Biochemist: A phenylalanine stands out among the helices at this site on RsbW, a serine/threonine-protein kinase from Azospirillaceae, with leucines, a histidine and glutamates for company.

The target sequence: MAEIVLVLDSRLQEIAPLADRVDEFCGSYDLPPQFAFQFNICLEEVLTNIIQHGLGGRAGRAITVRVALEGPLVTAEVVDDAPAFDPLAFEEPDIDAELDEREIGGLGVHLLRGMMDEVSYARISGHNRLRFSKRLPD

The starting minibinder, 63 residues long: MKRKLSRRELLDAIYYRMRDIDDLEEGRRIMEKIKSATTEELQEIYDEFQDEDAESVFKRLLQ

Here is the predicted structure of the unmutated complex.
Amino acid sequence: MAEIVLVLDSRLQEIAPLADRVDEFCGSYDLPPQFAFQFNICLEEVLTNIIQHGLGGRAGRAITVRVALEGPLVTAEVVDDAPAFDPLAFEEPDIDAELDEREIGGLGVHLLRGMMDEVSYARISGHNRLRFSKRLPD
Amino acid sequence: MKRKLSRRELLDAIYYRMRDIDDLEEGRRIMEKIKSATTEELQEIYDEFQDEDAESVFKRLLQ
């Protein structure tokens, strides 16, 4: 099992250094070239939603990101202490939505489901935990 | 005659096609276009996938 763990401040500026570390992790373990993109674009969307919506744009809160290779799975895990928010439960409504297309939080679920093989959420001890994973091709 | 899809169905299909992208900046630009697009614009993008590969469609979207 291989992993990186980063504790980020709740600031959007943390995303670019995280993306660099994920690129390095994927390269160090010879993961498929698309995995760095797939994980980074999902992490960027998830972290932006946590910072802007869950934490109100305020800095000073810790967000923990773990990326691990365990057997055939690459898994990202994001843990934050924002109010409980399950992004998987807030699907964008399929209504006449041009007036309601401003709804936030639901757009990320489509990205995660389109990019990842598994996605799960839990609320544990006052923290949100979102996990998403891809299986290595064989 | 192509069938109209819901916005949810269009987003799912378009994001699935993005899986082969390997450039994060390109992916970000595509995401910006998708997030700001109307359902009709997403339908037009989806319809183009029927006649062209995803790389060509996304390159044109970014022009």
């Amino acid at each position: 099992m291989a992993e990186i763990v980063l504790v980020l401040d709740s600031r959007l500026q943390e995303i670019a250094p995280l993306a660099d570390r994920v690129d390095e992790f994927c390269g160090s373990y010879d993961l498929p070239p698309q995995f760095a993109f797939q994980f980074n674009i999902c992490l960027e969307e998830v972290l932006t939603n946590i910072i802007q919506h869950g934490l109100g744009g305020r800095a000073g809160r810790a967000i923990t990101v773990r990326v691990a290779l365990e057997g055939p799975l690459v898994t990202a895990e994001v843990v934050d202490d924002a109010p409980a928010f399950d992004p998987l439960a807030f699907e964008e409504p399929d209504i006449d939505a041009e007036l309601d297309e401003r709804e936030i939080g639901g757009l990320g679920v489509h990205l995660l489901r389109g990019m990842m093989d598994e996605v799960s959420y839990a609320r544990i001890s006052g923290h949100n935990r979102l996990r998403f994973s891809k299986r290595l091709p064989d | 005659m192509k069938r109209k899809l819901s916005r949810r169905e269009l987003l799912d299909a378009i994001y699935y096609r993005m899986r082969d992208i390997d450039d994060l900046e390109e992916g970000r630009r595509i995401m910006e276009k998708i997030k700001s697009a109307t359902t009709e614009e997403l339908q037009e993008i989806y319809d183009e996938f029927q006649d062209e590969d995803a790389e060509s469609v996304f390159k044109r979207l970014l022009q």

How do they meet?

Structural biologist: Every structure here is a prediction, and each verdict on binding is calculated from it, not measured. On the binder's first helix, R8, L11, D12 and Y15 gather around target H110, while R19 reaches Q38. Loop residue I21 rests on the target's phenylalanine, F37. From the second helix, L24 and M31 pack against target I41, and R28 and K35 pair with E44 and E45. All mutations are in the binder, and each variant is compared with the best design so far, the template.

Biochemist: Take Y15->W with G27->F. Y15 packs on target H110 and L111, while G27 grazes F37 and I41.

Structural biologist: The pair is predicted to be severely damaging, and no reliable pose emerges. Both add bulk facing the target, so crowding is plausible, but either could be responsible.

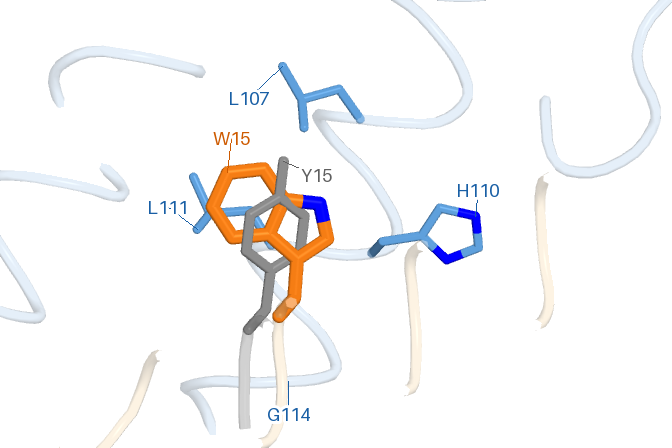
Y15->W near target L107, H110, L111 and G114, with the old side chain gray, the new one orange and target residues blue. In every panel, a dashed line is a polar contact in that particular model; the text counts only contacts that most of the models share.

Biochemist: What about I21->Y, where the loop lies against target F37?

Structural biologist: That ranks far lower, with no trustworthy placement of the binder. A rigid ring with a hydroxyl may not fit the space beside F37.

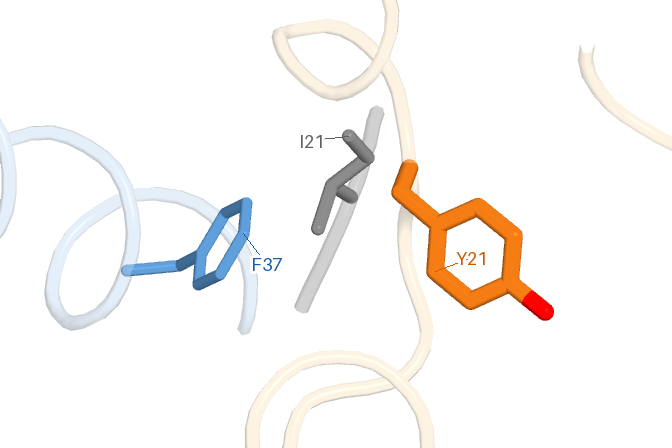
I21->Y beside target F37.

Biochemist: L24 packs on target F37, N40 and I41. And L24->A?

Structural biologist: The modelled interaction gets much weaker. The binder adopts another pose, with A24 against target P33. A methyl group probably cannot cover the surface that leucine did.

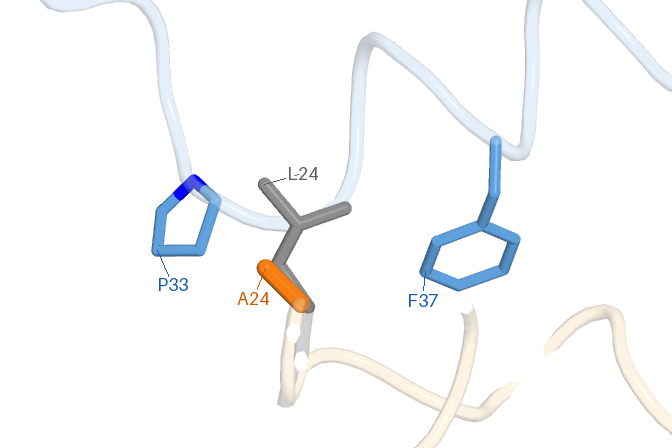
L24->A with target P33 and F37, the old binder overlaid on the new pose.

Biochemist: And L24->W, at that same spot?

Structural biologist: Again a large predicted loss. W24 keeps leucine's partners and adds target A19, and binder M18 meets F37. But L11 leaves target H110, R19 leaves G114, and the R28 salt bridge to E44 breaks. The indole seems to pry other contacts apart.

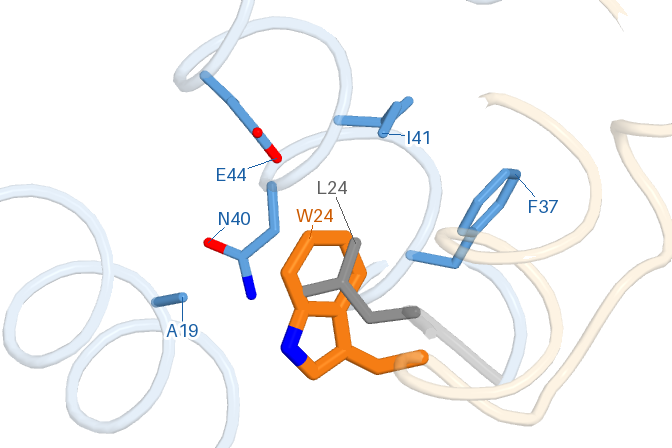
L24->W among target A19, F37, N40, I41 and E44.

Biochemist: Next, M31->V with L61->W. M31 touches target I41 and L111; L61, on the fourth helix, has no steady partner.

Structural biologist: This variant ranks higher and becomes the template. V31 keeps I41 but not L111, W61 makes no lasting contact, and binder M18 now packs on target M115. The smaller valine may let the helices settle closer, though an indirect effect of W61 is possible.

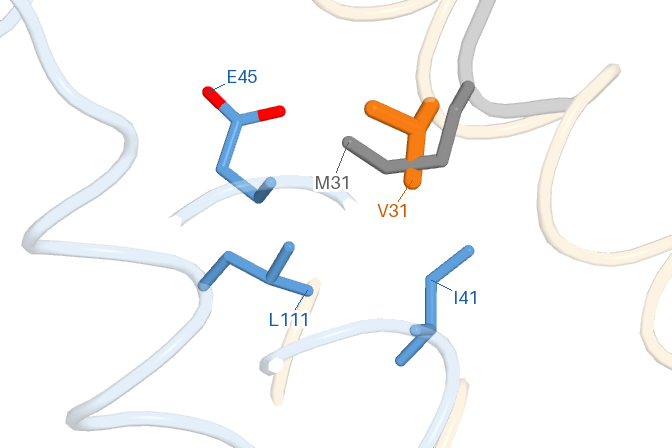
M31->V near target I41, E45 and L111.

Biochemist: I34, on the second helix, has no consistent contact with the target. What does I34->L do?

Structural biologist: It is predicted to diminish binding. L34 finds no partner either, while binder R8 ends up near the like charge of target R113. The contacts offer no clear explanation.

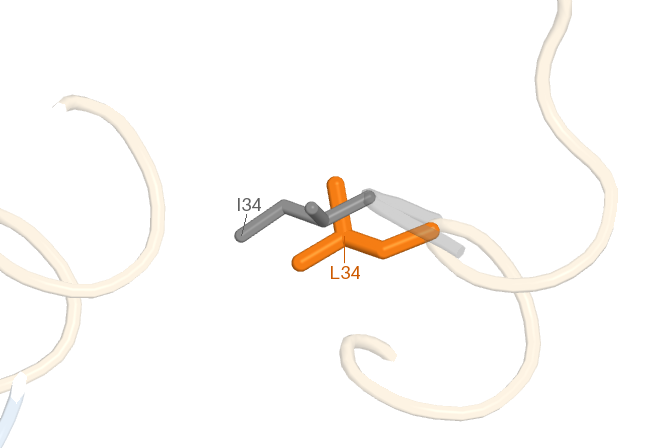
I34->L, with no target residue close enough to draw.

Biochemist: How about I21->N with R28->G? I21 sits on target F37, and R28 packs and pairs with E44.

Structural biologist: Predicted binding falls sharply, and the pose is uncertain. A nonpolar contact and a salt bridge are removed together, and glycine can loosen a helix, so the blame cannot be assigned.

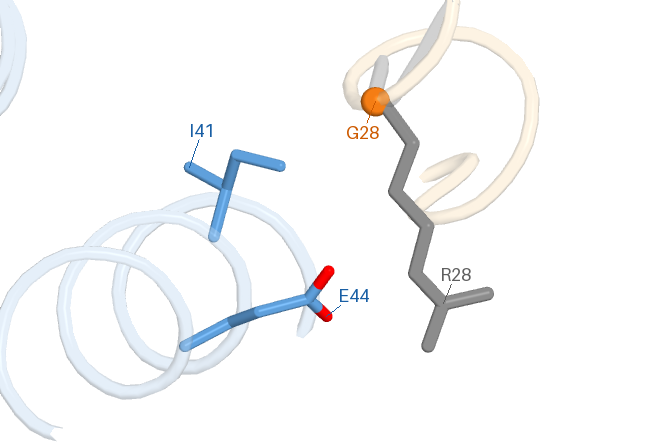
R28->G near target I41 and E44, the variant overlaid on the earlier pose.

Biochemist: Now L11->M with L24->S. L11 leans on target H110, and L24 on F37, N40 and I41.

Structural biologist: They rank far below the template. The binder docks differently, M11 brushing target E44 and S24 meeting P33. That echoes the alanine variant, so shrinking L24 is the likelier cause.

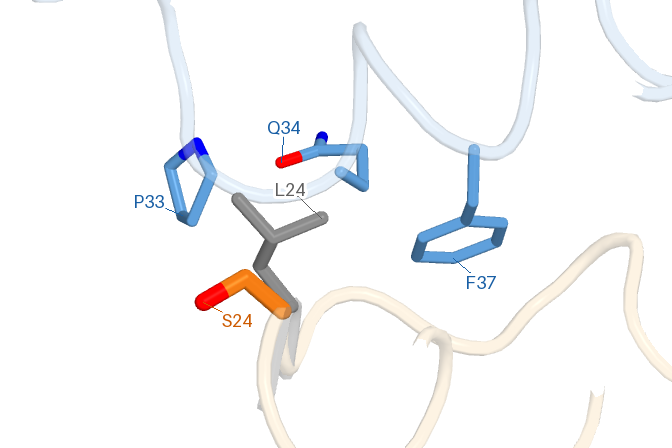
L24->S with target P33, Q34 and F37, the old binder overlaid on the new pose.

Biochemist: Y16 only skims target G114, while K35 forms a salt bridge with E45. What of Y16->T with K35->S?

Structural biologist: The modelled interaction gets weaker. T16 still skims G114, S35 just reaches target E103, and binder R19 gains a hydrogen bond to the M116 backbone. Losing the charge pair is a likely cost, though threonine could contribute.

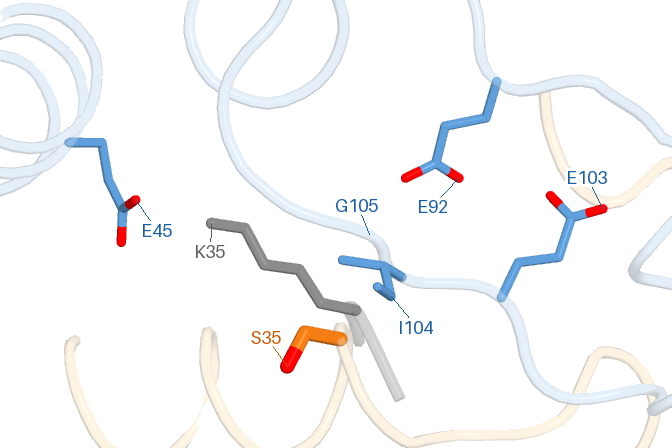
K35->S near target E45, E92, E103, I104 and G105.

Biochemist: Suppose L11->N and I21->V, at the contacts with target H110 and F37 respectively?

Structural biologist: That is a predicted loss, although both new side chains keep those partners. Each offers less nonpolar surface, which may make the packing poorer.

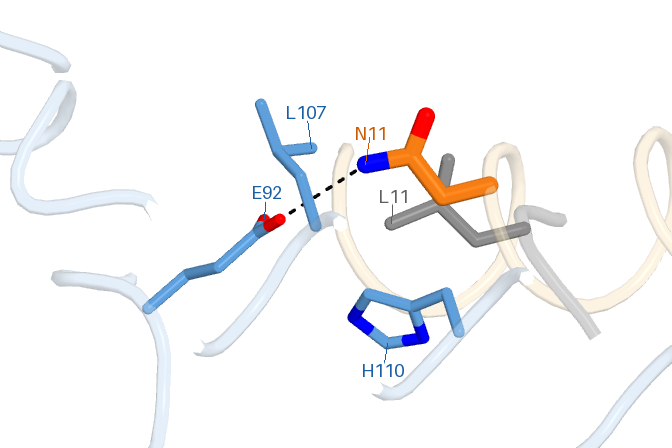
L11->N near target E92, L107 and H110.

Biochemist: Then R8->S with G27->W. In this template R8 pairs with target E91 and packs on H110; G27 hardly reaches F37 and I41.

Structural biologist: The combination is predicted to diminish binding greatly. S8 makes only glancing contacts, while W27 presses on target F37, I41, L111 and M115. The pose shifts, separating binder M18 from M115, M21's predecessor I21 from F37, and L24 from N40. The tryptophan looks like a wedge, though it is not tested alone.

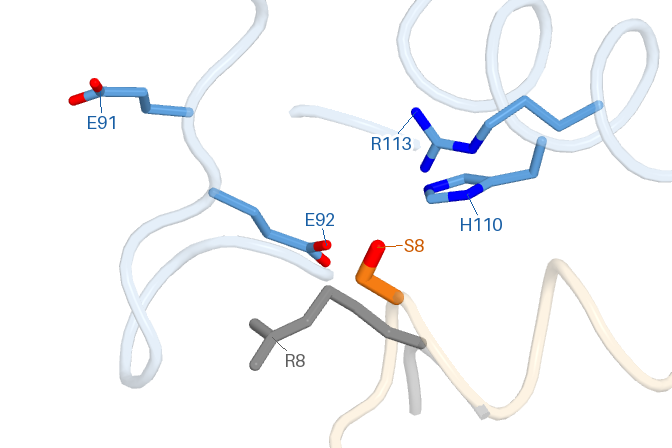
R8->S near target E91, E92, H110 and R113.

Biochemist: M18 packs on target M115. How does M18->W fare?

Structural biologist: It ranks far lower, and the binder finds no convincing pose. A flexible methionine probably fits where a broad, rigid ring cannot.

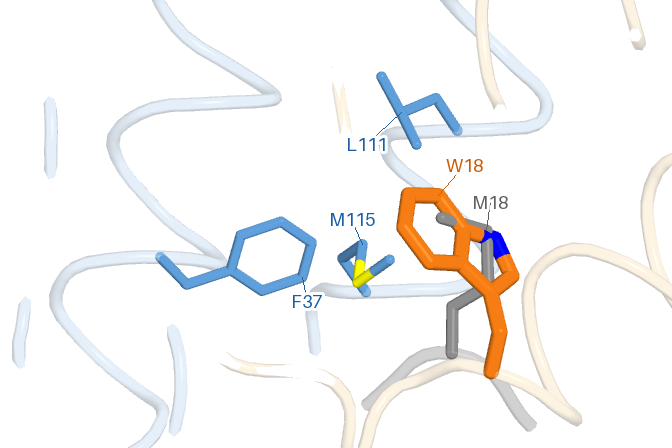
M18->W near target F37, L111 and M115.

Biochemist: And R7->A, on the first helix, where arginine has no regular target partner?

Structural biologist: It is predicted to be tolerated, with no real change, so the template stays. A7 packs on target I95, L11 reaches P93, and binder K35 and A37 form backbone hydrogen bonds with R102. These extra contacts apparently add little.

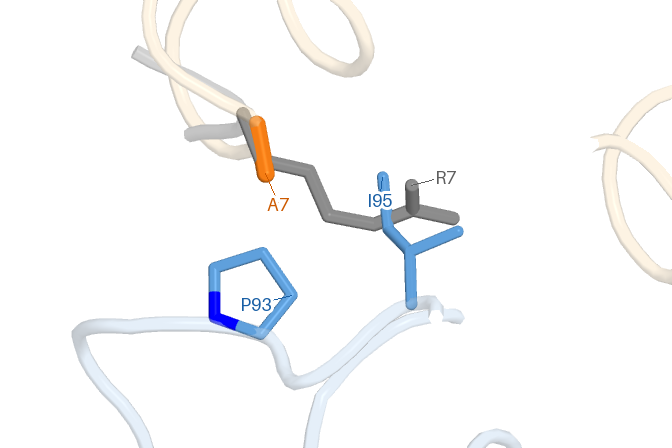
R7->A near target P93 and I95.

Biochemist: Loop residue D22 lightly touches target P33 and F37. What about D22->N?

Structural biologist: It ranks about the same. N22 still brushes F37, and the negative charge seems unimportant at this edge.

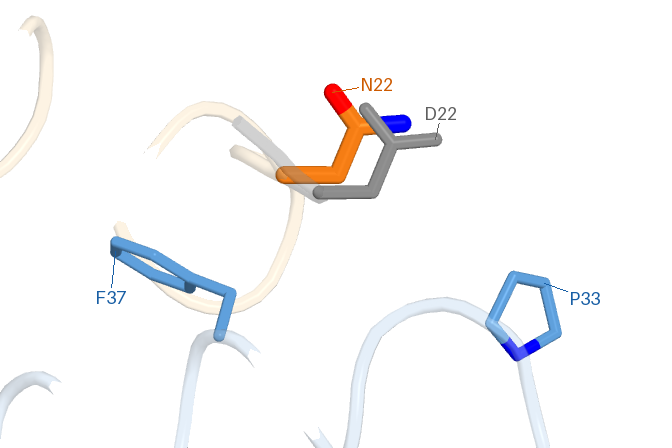
D22->N near target P33 and F37.

Biochemist: Back at the contact with target F37, what does I21->M do?

Structural biologist: It is predicted to boost binding, and becomes the template. M21 still packs on F37, although a salt bridge from binder R19 to target D117 is lost. A long, flexible, nonpolar chain may follow the ring better than branched isoleucine or valine, without tyrosine's rigid bulk.

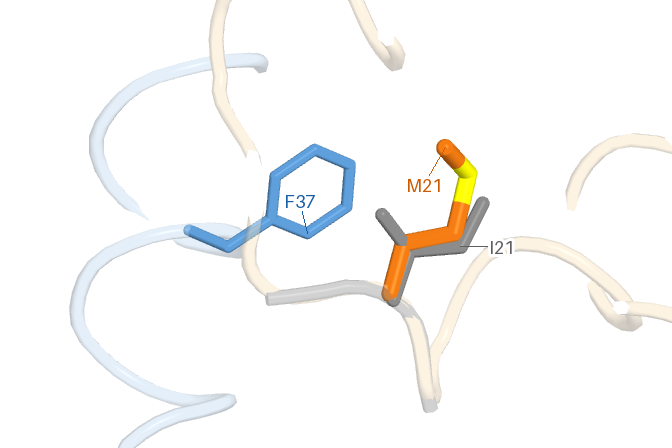
I21->M beside target F37.

Biochemist: K35 now pairs with target E45 and packs on L107. And K35->R?

Structural biologist: The modelled interaction is essentially unchanged. R35 keeps the salt bridge but not the L107 contact. Together with the serine variant, this suggests that the positive charge is what counts.

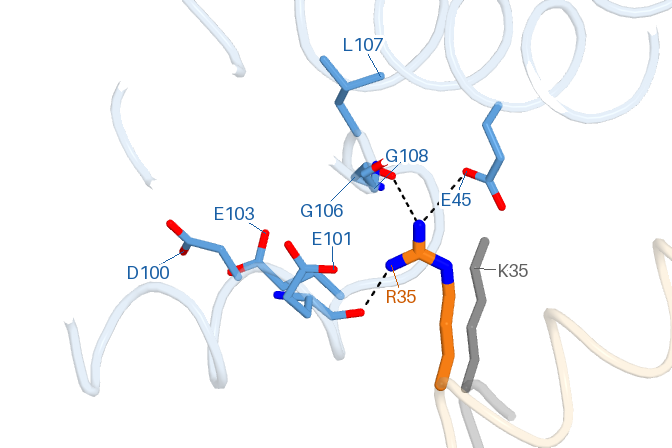
K35->R near target E45, D100, E101, E103, G106, L107 and G108.

Biochemist: R28 lies along target E44 and forms a salt bridge with it. What about R28->H?

Structural biologist: It ranks level with the template, which stays. H28 packs on E44 and hydrogen-bonds to it, so a polar partner may suffice without a full charge.

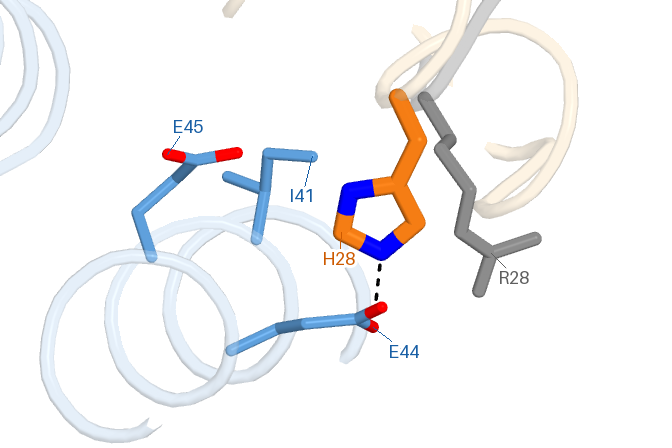
R28->H near target I41, E44 and E45.

Biochemist: Consider R8->S with Y15->V. Both old residues pack on target H110, and Y15 also on L111.

Structural biologist: The modelled interaction gets stronger, and both mutations are kept. S8 barely reaches H110, but V15 contacts H110, L111, G114 and M115. Binder I34 gains target L107, while R28 loses its packing on E44. Valine may let the helix sit closer, though the two mutations cannot be separated. This result also points to W27 as the problem in the earlier R8->S variant.

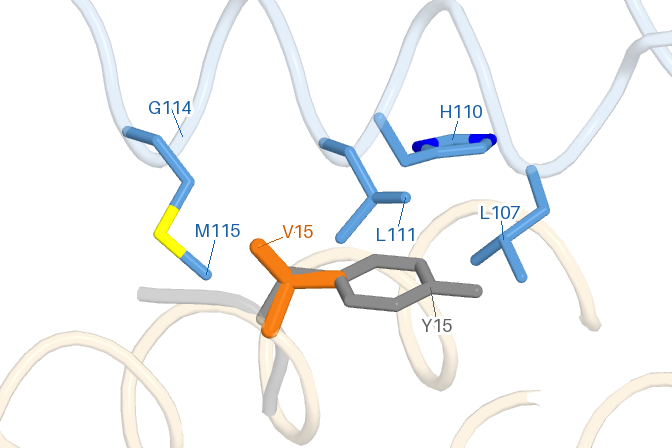
Y15->V among target L107, H110, L111, G114 and M115.

Biochemist: Which design comes out best overall?

Structural biologist: That one, carrying R8->S, Y15->V, I21->M, M31->V and L61->W. It ranks far above the start, with a confidently predicted interface.

Its sequence: MKRKLSRSELLDAIVYRMRDMDDLEEGRRIVEKIKSATTEELQEIYDEFQDEDAESVFKRWLQ

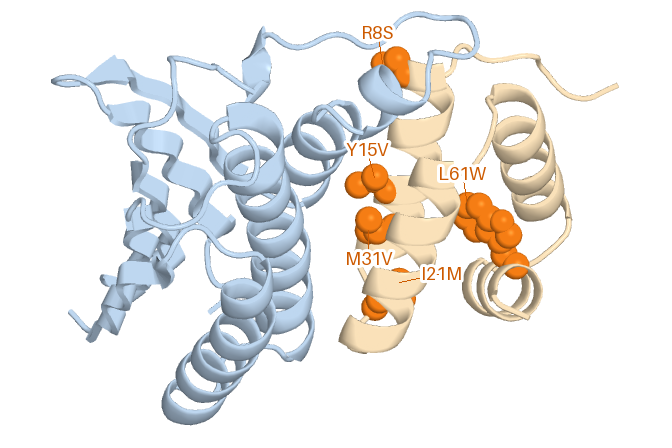
The final complex, with the target pale blue, the binder pale orange and side chains that differ from the start as orange spheres.

Biochemist: So what does this target want from a binder?

Structural biologist: The predictions favor moderately sized nonpolar side chains at the core: methionine at binder position 21 against target F37, leucine at 24 against N40 and I41, and, on evidence from paired mutations, valine at 15 against H110 to M115 and at 31 against I41 and L107. I34 also meets L107, and is best left as isoleucine.

Around that core, the best model has binder L11 and D12 holding target H110, and R19 bonding to Q38. The predictions favor arginine or histidine at 28 for E44, and a positive charge at 35 for E45, while 7 and 22 tolerate the changes tried. They disfavor shrinking L24 and placing large aromatics at 18, 21 or 24. The same probably holds at 27, and perhaps for tryptophan at 15, though those appear only in combinations.